# Reshaping a minibinder's interface with NicR

The target was the HTH-type transcriptional repressor NicR, from Actinomycetes.

Target sequence: MVNVGLARLGMVNSDQHLGHGPPPPDTPGALRFQRTTSWLLAGAGKLVLQRWTGMLAGLELTSSQYKLLLTLDETGPLGQQRLAELVGIDPRNAVPIIETSVEQGLLIRQVDPADRRRRVLELAPTGRRFAKKLRSLSADIEEELLGPLDPADRVTLQRTLRALLDAADPHP

Starting minibinder: SREEVEERISSMRREARRLVRRAERAIARGASAEELADIYLDLWSLLMKVLELRQTHRGKRLTEINQALFSAMDAAERAMRRQ

All structures and effects on binding described here were predicted by computer, not measured.

## The binder's second helix

The first variant changed binder Leu41 to Phe and gave a large predicted loss. Leu41, in the second helix, had rested against NicR's Trp39, and with Phe there the binder could no longer be placed reliably. A rigid aromatic ring may have been too bulky beside the tryptophan.

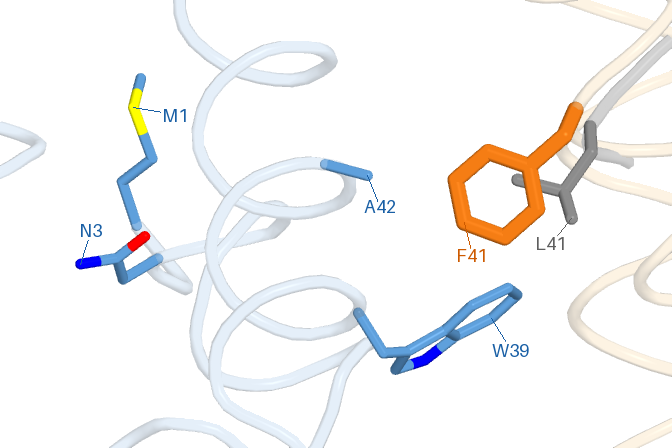
Leu41 to Phe near NicR's Trp39 and Ala42, with the old side chain in gray, the new one in orange and target residues in blue. The close-ups each come from a single predicted structure, whose polar contacts are dashed; the text follows the consensus of the predictions, so the two can differ.

Changing Arg54 to Gly and Gln55 to Arg, near the end of that helix, also brought a large predicted loss. Arg54 had grazed NicR's Thr53, Ala57, Thr62 and Ser63, while the backbone of Gln55 had hydrogen-bonded to Ser64. No convincing complex remained. Glycine may have loosened the helix, and the new arginine may have been repelled by the target's nearby Lys67.

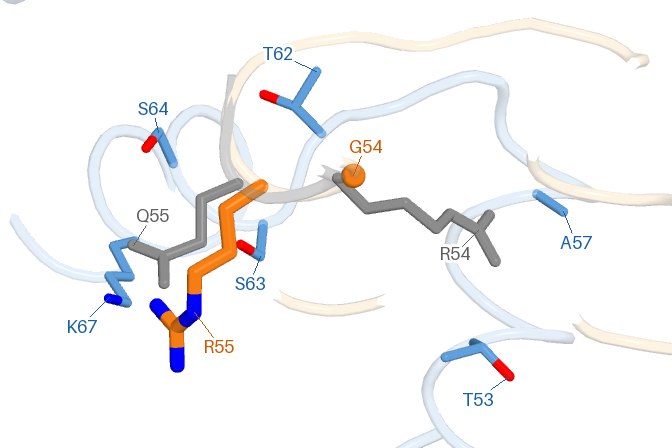
Arg54 to Gly and Gln55 to Arg, overlaid on the earlier pose near NicR's Ser63, Ser64 and Lys67.

## The first helix and the loop

Ile9 to Leu, in the binder's first helix, produced a predicted gain and became part of the working design. Neither side chain made a lasting contact with NicR, so the contacts did not explain the result. Leucine generally suits helices better than isoleucine and may have steadied the binder's own fold.

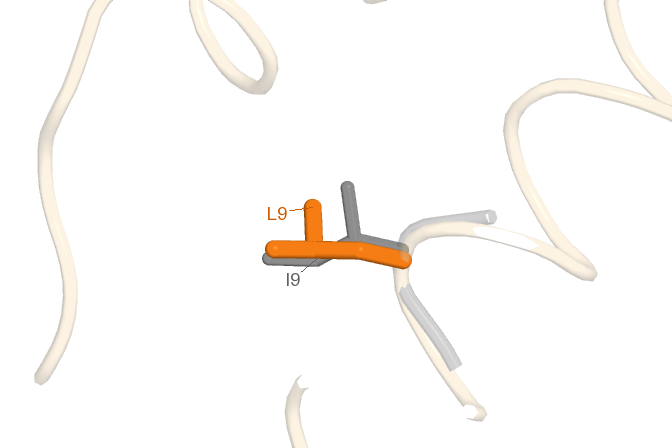
Ile9 to Leu, with no target residue close enough to be drawn.

A large predicted loss followed from His57 to Gln, in the loop after the second helix. The histidine had only brushed NicR's Thr62, yet without it the binder's placement became uncertain. So faint a contact could hardly account for this, though the ring may have helped shape the loop.

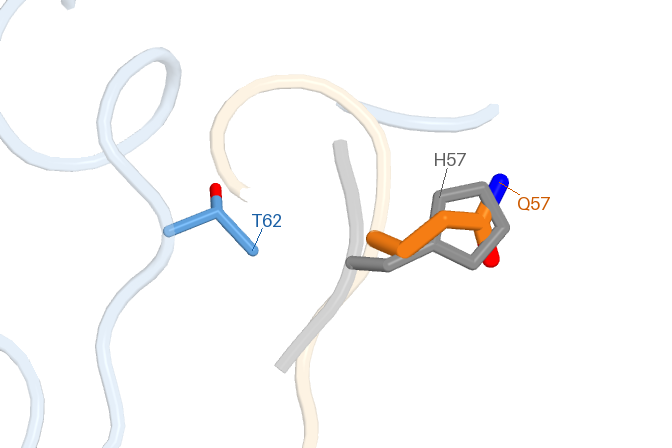
His57 to Gln, overlaid on the earlier pose beside NicR's Thr62.

## The hydrophobic face

Ala37 to Val left predicted binding about the same and was not kept. In the second helix, alanine had touched NicR's Phe33 and Trp39. Valine retained Phe33 but traded Trp39 for Met11, apparently an even exchange of nonpolar contacts.

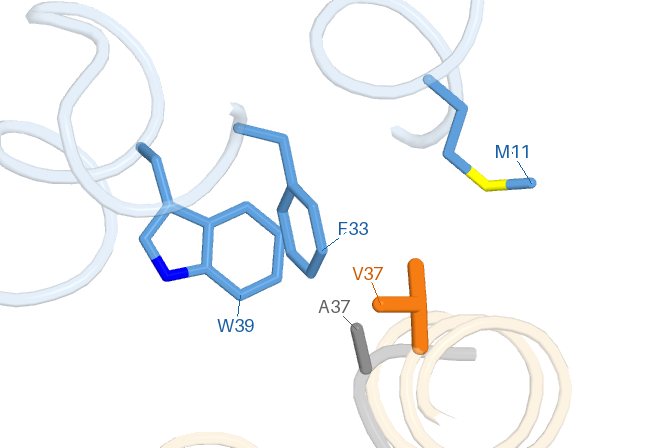
Ala37 to Val among NicR's Met11, Phe33 and Trp39.

The next variant paired Trp44 to Gly with Leu51 to Val, for a large predicted loss. Trp44 had lain across NicR's Ala42, Lys46 and Leu49, and Leu51 had also met Leu49. Both mutations took nonpolar surface from the middle of the interface, which may explain why no dependable binding arrangement emerged. Their separate effects were unknown.

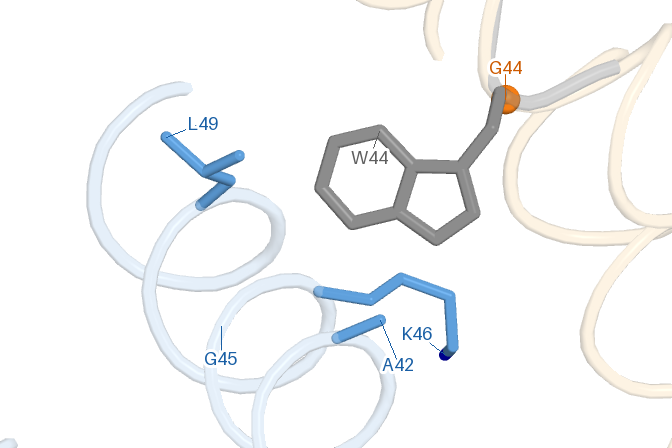
Trp44 to Gly, overlaid on the earlier pose facing NicR's Ala42, Gly45, Lys46 and Leu49.

Together, Glu34 to Met and Arg81 to Met yielded a predicted gain, and both joined Leu9 in the working design. Glu34, in the second helix, had skimmed NicR's Leu31 and Phe33, whereas Met34 settled against Asn13 and Phe33. In the third helix, Arg81 had only just reached the target's Pro28 and Gly29, while Met81 formed a hydrogen bond with Gly29, backbone to backbone. A nonpolar side chain plausibly suited Phe33 better than a charged one, but neither mutation was tested alone.

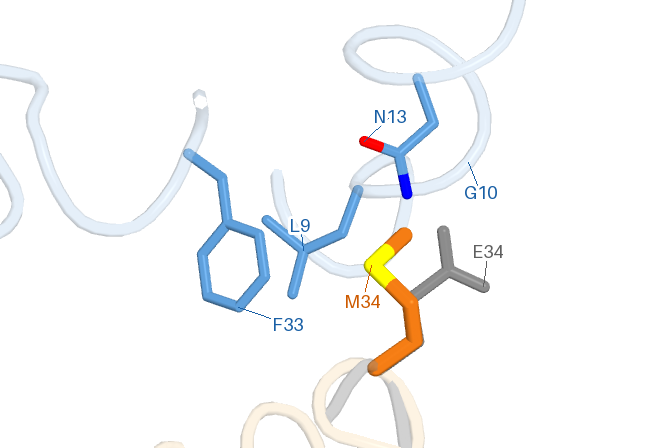
Glu34 to Met near NicR's Asn13 and Phe33, with the old binder overlaid on the new pose.

## Along the second and third helices

On its own, Arg54 to Gly caused a predicted loss. The backbone hydrogen bond with NicR's Ser63 survived, but the contact with its Thr53 disappeared, and binder Thr63 lost touch with target Ala57. New contacts, binder Tyr40 against target Lys46 and a salt bridge from binder Arg58 to target Glu60, evidently did not compensate. Arginine probably offered both packing surface and helix stability that glycine lacked.

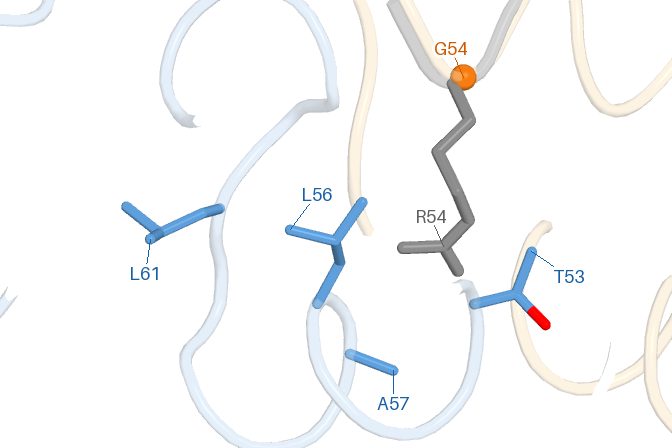
Arg54 to Gly beside NicR's Thr53, Leu56, Ala57 and Leu61.

Ser45 to Asn combined with Phe70 to Leu led to a large predicted loss. Ser45 had no consistent partner on NicR, but Phe70, in the third helix, had covered the target's Lys46, Leu49 and Gln50. The variant found no well-defined position on the target. Losing the broad ring was a plausible cause, although asparagine, a poor helix former, could also have hurt.

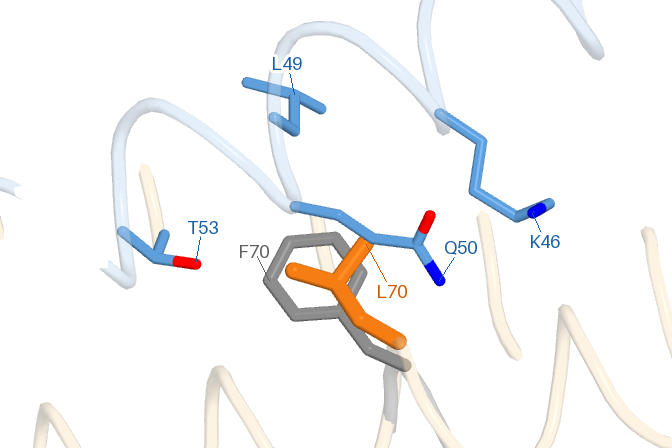
Phe70 to Leu opposite NicR's Lys46, Leu49, Gln50 and Thr53.

Leu41 to Phe was then tried in the updated working design, and the predicted loss was again large. Here leucine had contacted NicR's Leu6 as well as Trp39, and replacing it left the complex poorly defined. The same result in two backgrounds suggested that this spot had little room for a ring.

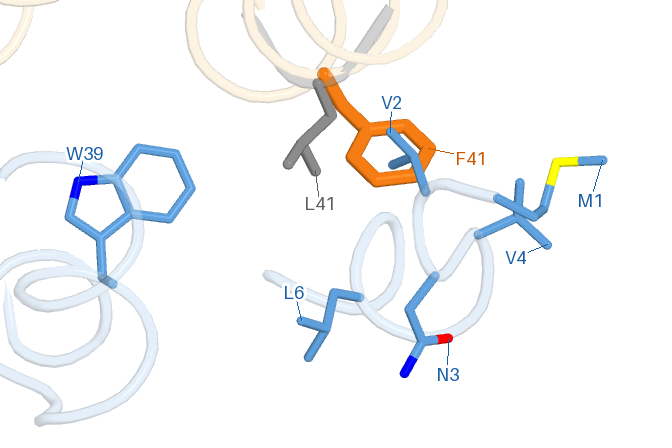
Leu41 to Phe, overlaid on the earlier pose near NicR's Leu6 and Trp39.

Pairing Arg54 to Gly with Gln55 to Glu resulted in a predicted loss. Both positions kept their backbone hydrogen bonds to NicR's Thr62, Ser63 and Ser64, but Gly54 lacked the contact with target Thr53, and binder Met80 parted from target Trp39. The glutamate gained no salt bridge here and did not appear to offset the cost of glycine.

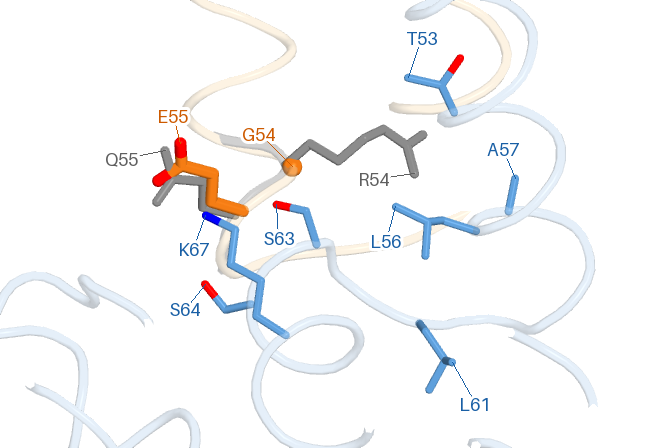
Arg54 to Gly and Gln55 to Glu near NicR's Thr53, Ser63, Ser64 and Lys67.

A variant carrying Asp38 to Phe, Phe70 to His and Met81 to Leu showed a large predicted loss. Asp38 had made no stable contact, Phe70 had leaned on NicR's Lys46, Leu49 and Gln50, and Met81 had bonded to its Gly29 through the backbone. The new complex was too uncertain to interpret. A smaller, more polar ring at position 70 may have fitted poorly, but the other mutations could not be ruled out.

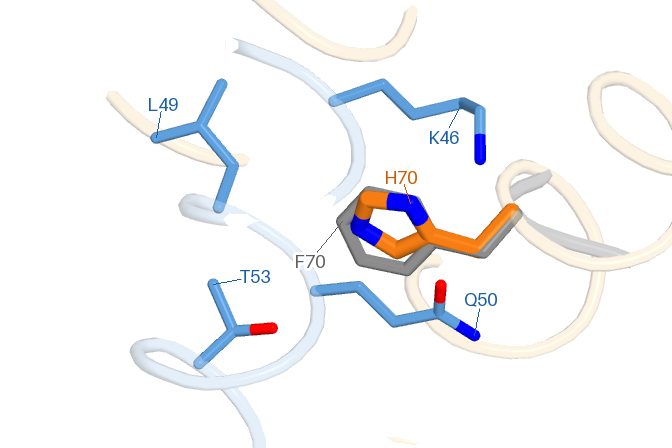
Phe70 to His, overlaid on the earlier pose by NicR's Lys46, Leu49 and Gln50.

## Around NicR's Lys46 and Ser64

Trp44 to Tyr, as a single mutation, gave a large predicted loss. Tryptophan had spanned NicR's Ala42, Lys46 and Leu49, and with tyrosine the binder had no trustworthy placement. In this sequence context, the smaller ring may have been unable to support the existing arrangement.

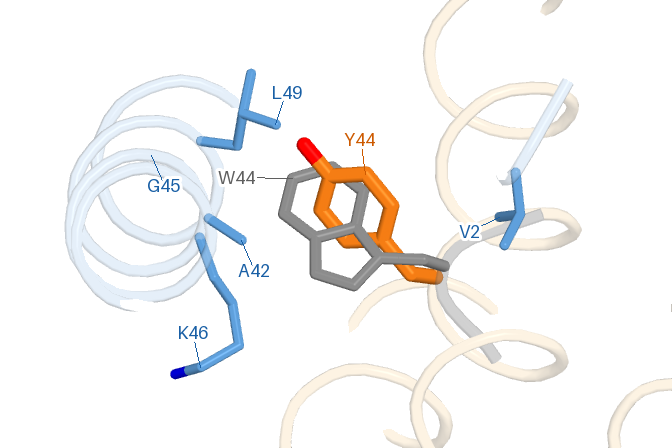
Trp44 to Tyr, overlaid on the earlier pose against NicR's Ala42, Lys46 and Leu49.

Next came Tyr40 to Trp, Leu41 to Ile and Glu77 to Tyr, which together caused a large predicted loss. Tyr40 and Leu41 had both touched NicR's Trp39, and Glu77 had formed a salt bridge with its Lys46. No clear binding mode survived. Altered shapes around Trp39, the missing negative charge, or both could have been responsible.

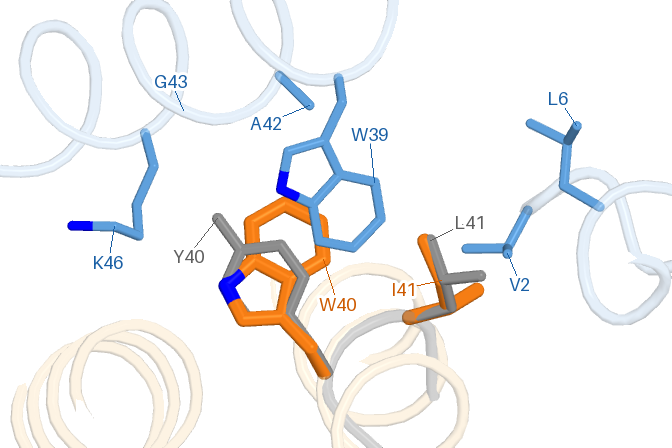
Tyr40 to Trp and Leu41 to Ile, overlaid on the earlier pose near NicR's Leu6, Trp39 and Lys46.

Combining Trp44 to Tyr, Gln55 to Glu and Arg58 to Val delivered a predicted gain, and all three were kept. The binder shifted on NicR. Tyr44 gave up the target's Leu49, nestled against Leu6, Ala42 and Lys46, and hydrogen-bonded to the backbone of the latter two. Glu55 retained its backbone bonds and added a side-chain hydrogen bond to target Ser64 and a salt bridge with Lys67.

In the loop, Val58 stayed against NicR's Leu61 and Thr62 but dropped arginine's contacts with Glu60. Binder Arg54 gained a hydrogen bond to the backbone of target Leu61, and binder Asp74 gained one to target Gln50, while binder Thr63 left target Ala57. Tyrosine alone had been costly, so the shift may have been what let its hydroxyl find partners. Val58 was never tested separately, and the gain belonged to the combination.

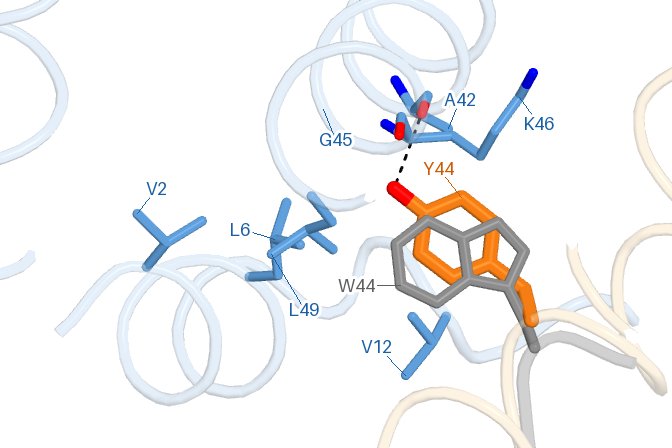
Trp44 to Tyr among NicR's Leu6, Ala42, Lys46 and Leu49.

## The whole interface

That last variant was the best overall, with a large predicted gain over the start. It carried Ile9 to Leu, Glu34 to Met, Trp44 to Tyr, Gln55 to Glu, Arg58 to Val and Arg81 to Met, and its interface was modelled with confidence.

Final sequence: SREEVEERLSSMRREARRLVRRAERAIARGASAMELADIYLDLYSLLMKVLELRETHVGKRLTEINQALFSAMDAAERAMMRQ

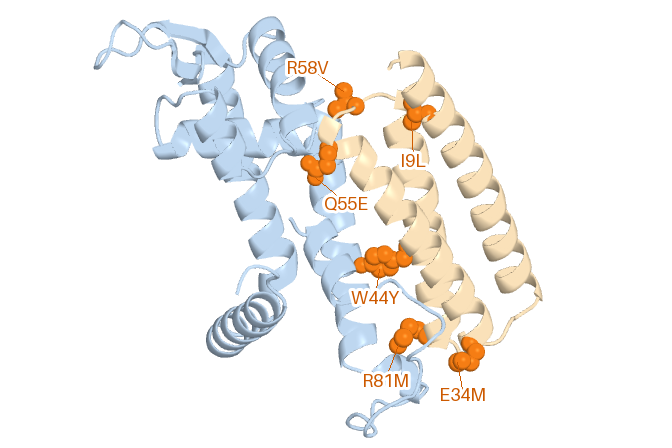
The final complex, with NicR in pale blue, the binder in pale orange and side chains that differ from the start as orange spheres.

The predictions favored a closely fitted nonpolar face. The binder's Ala33, Met34 and Ala37 met NicR's Phe33, and its Ala37, Tyr40, Leu41 and Met80 gathered around Trp39. Binder Leu51 and the aromatic Phe70 covered target Leu49. Acidic side chains complemented the target's lysines, Asp74 and Glu77 at Lys46 and Glu55 at Lys67, while the backbone at binder positions 54 and 55 bonded to NicR's Thr62 to Ser64.

Position 44 fared best with an aromatic residue: tryptophan in the original arrangement, or tyrosine when accompanied by Glu55 and Val58. Away from the interface, leucine was preferred to isoleucine at position 9. The predictions argued against Phe at 41, Gly at 54 and Gln at 57. Less directly, since those mutations came in groups, they also discouraged a positive charge at 55, a smaller side chain at 51, and replacing Phe70 or Glu77.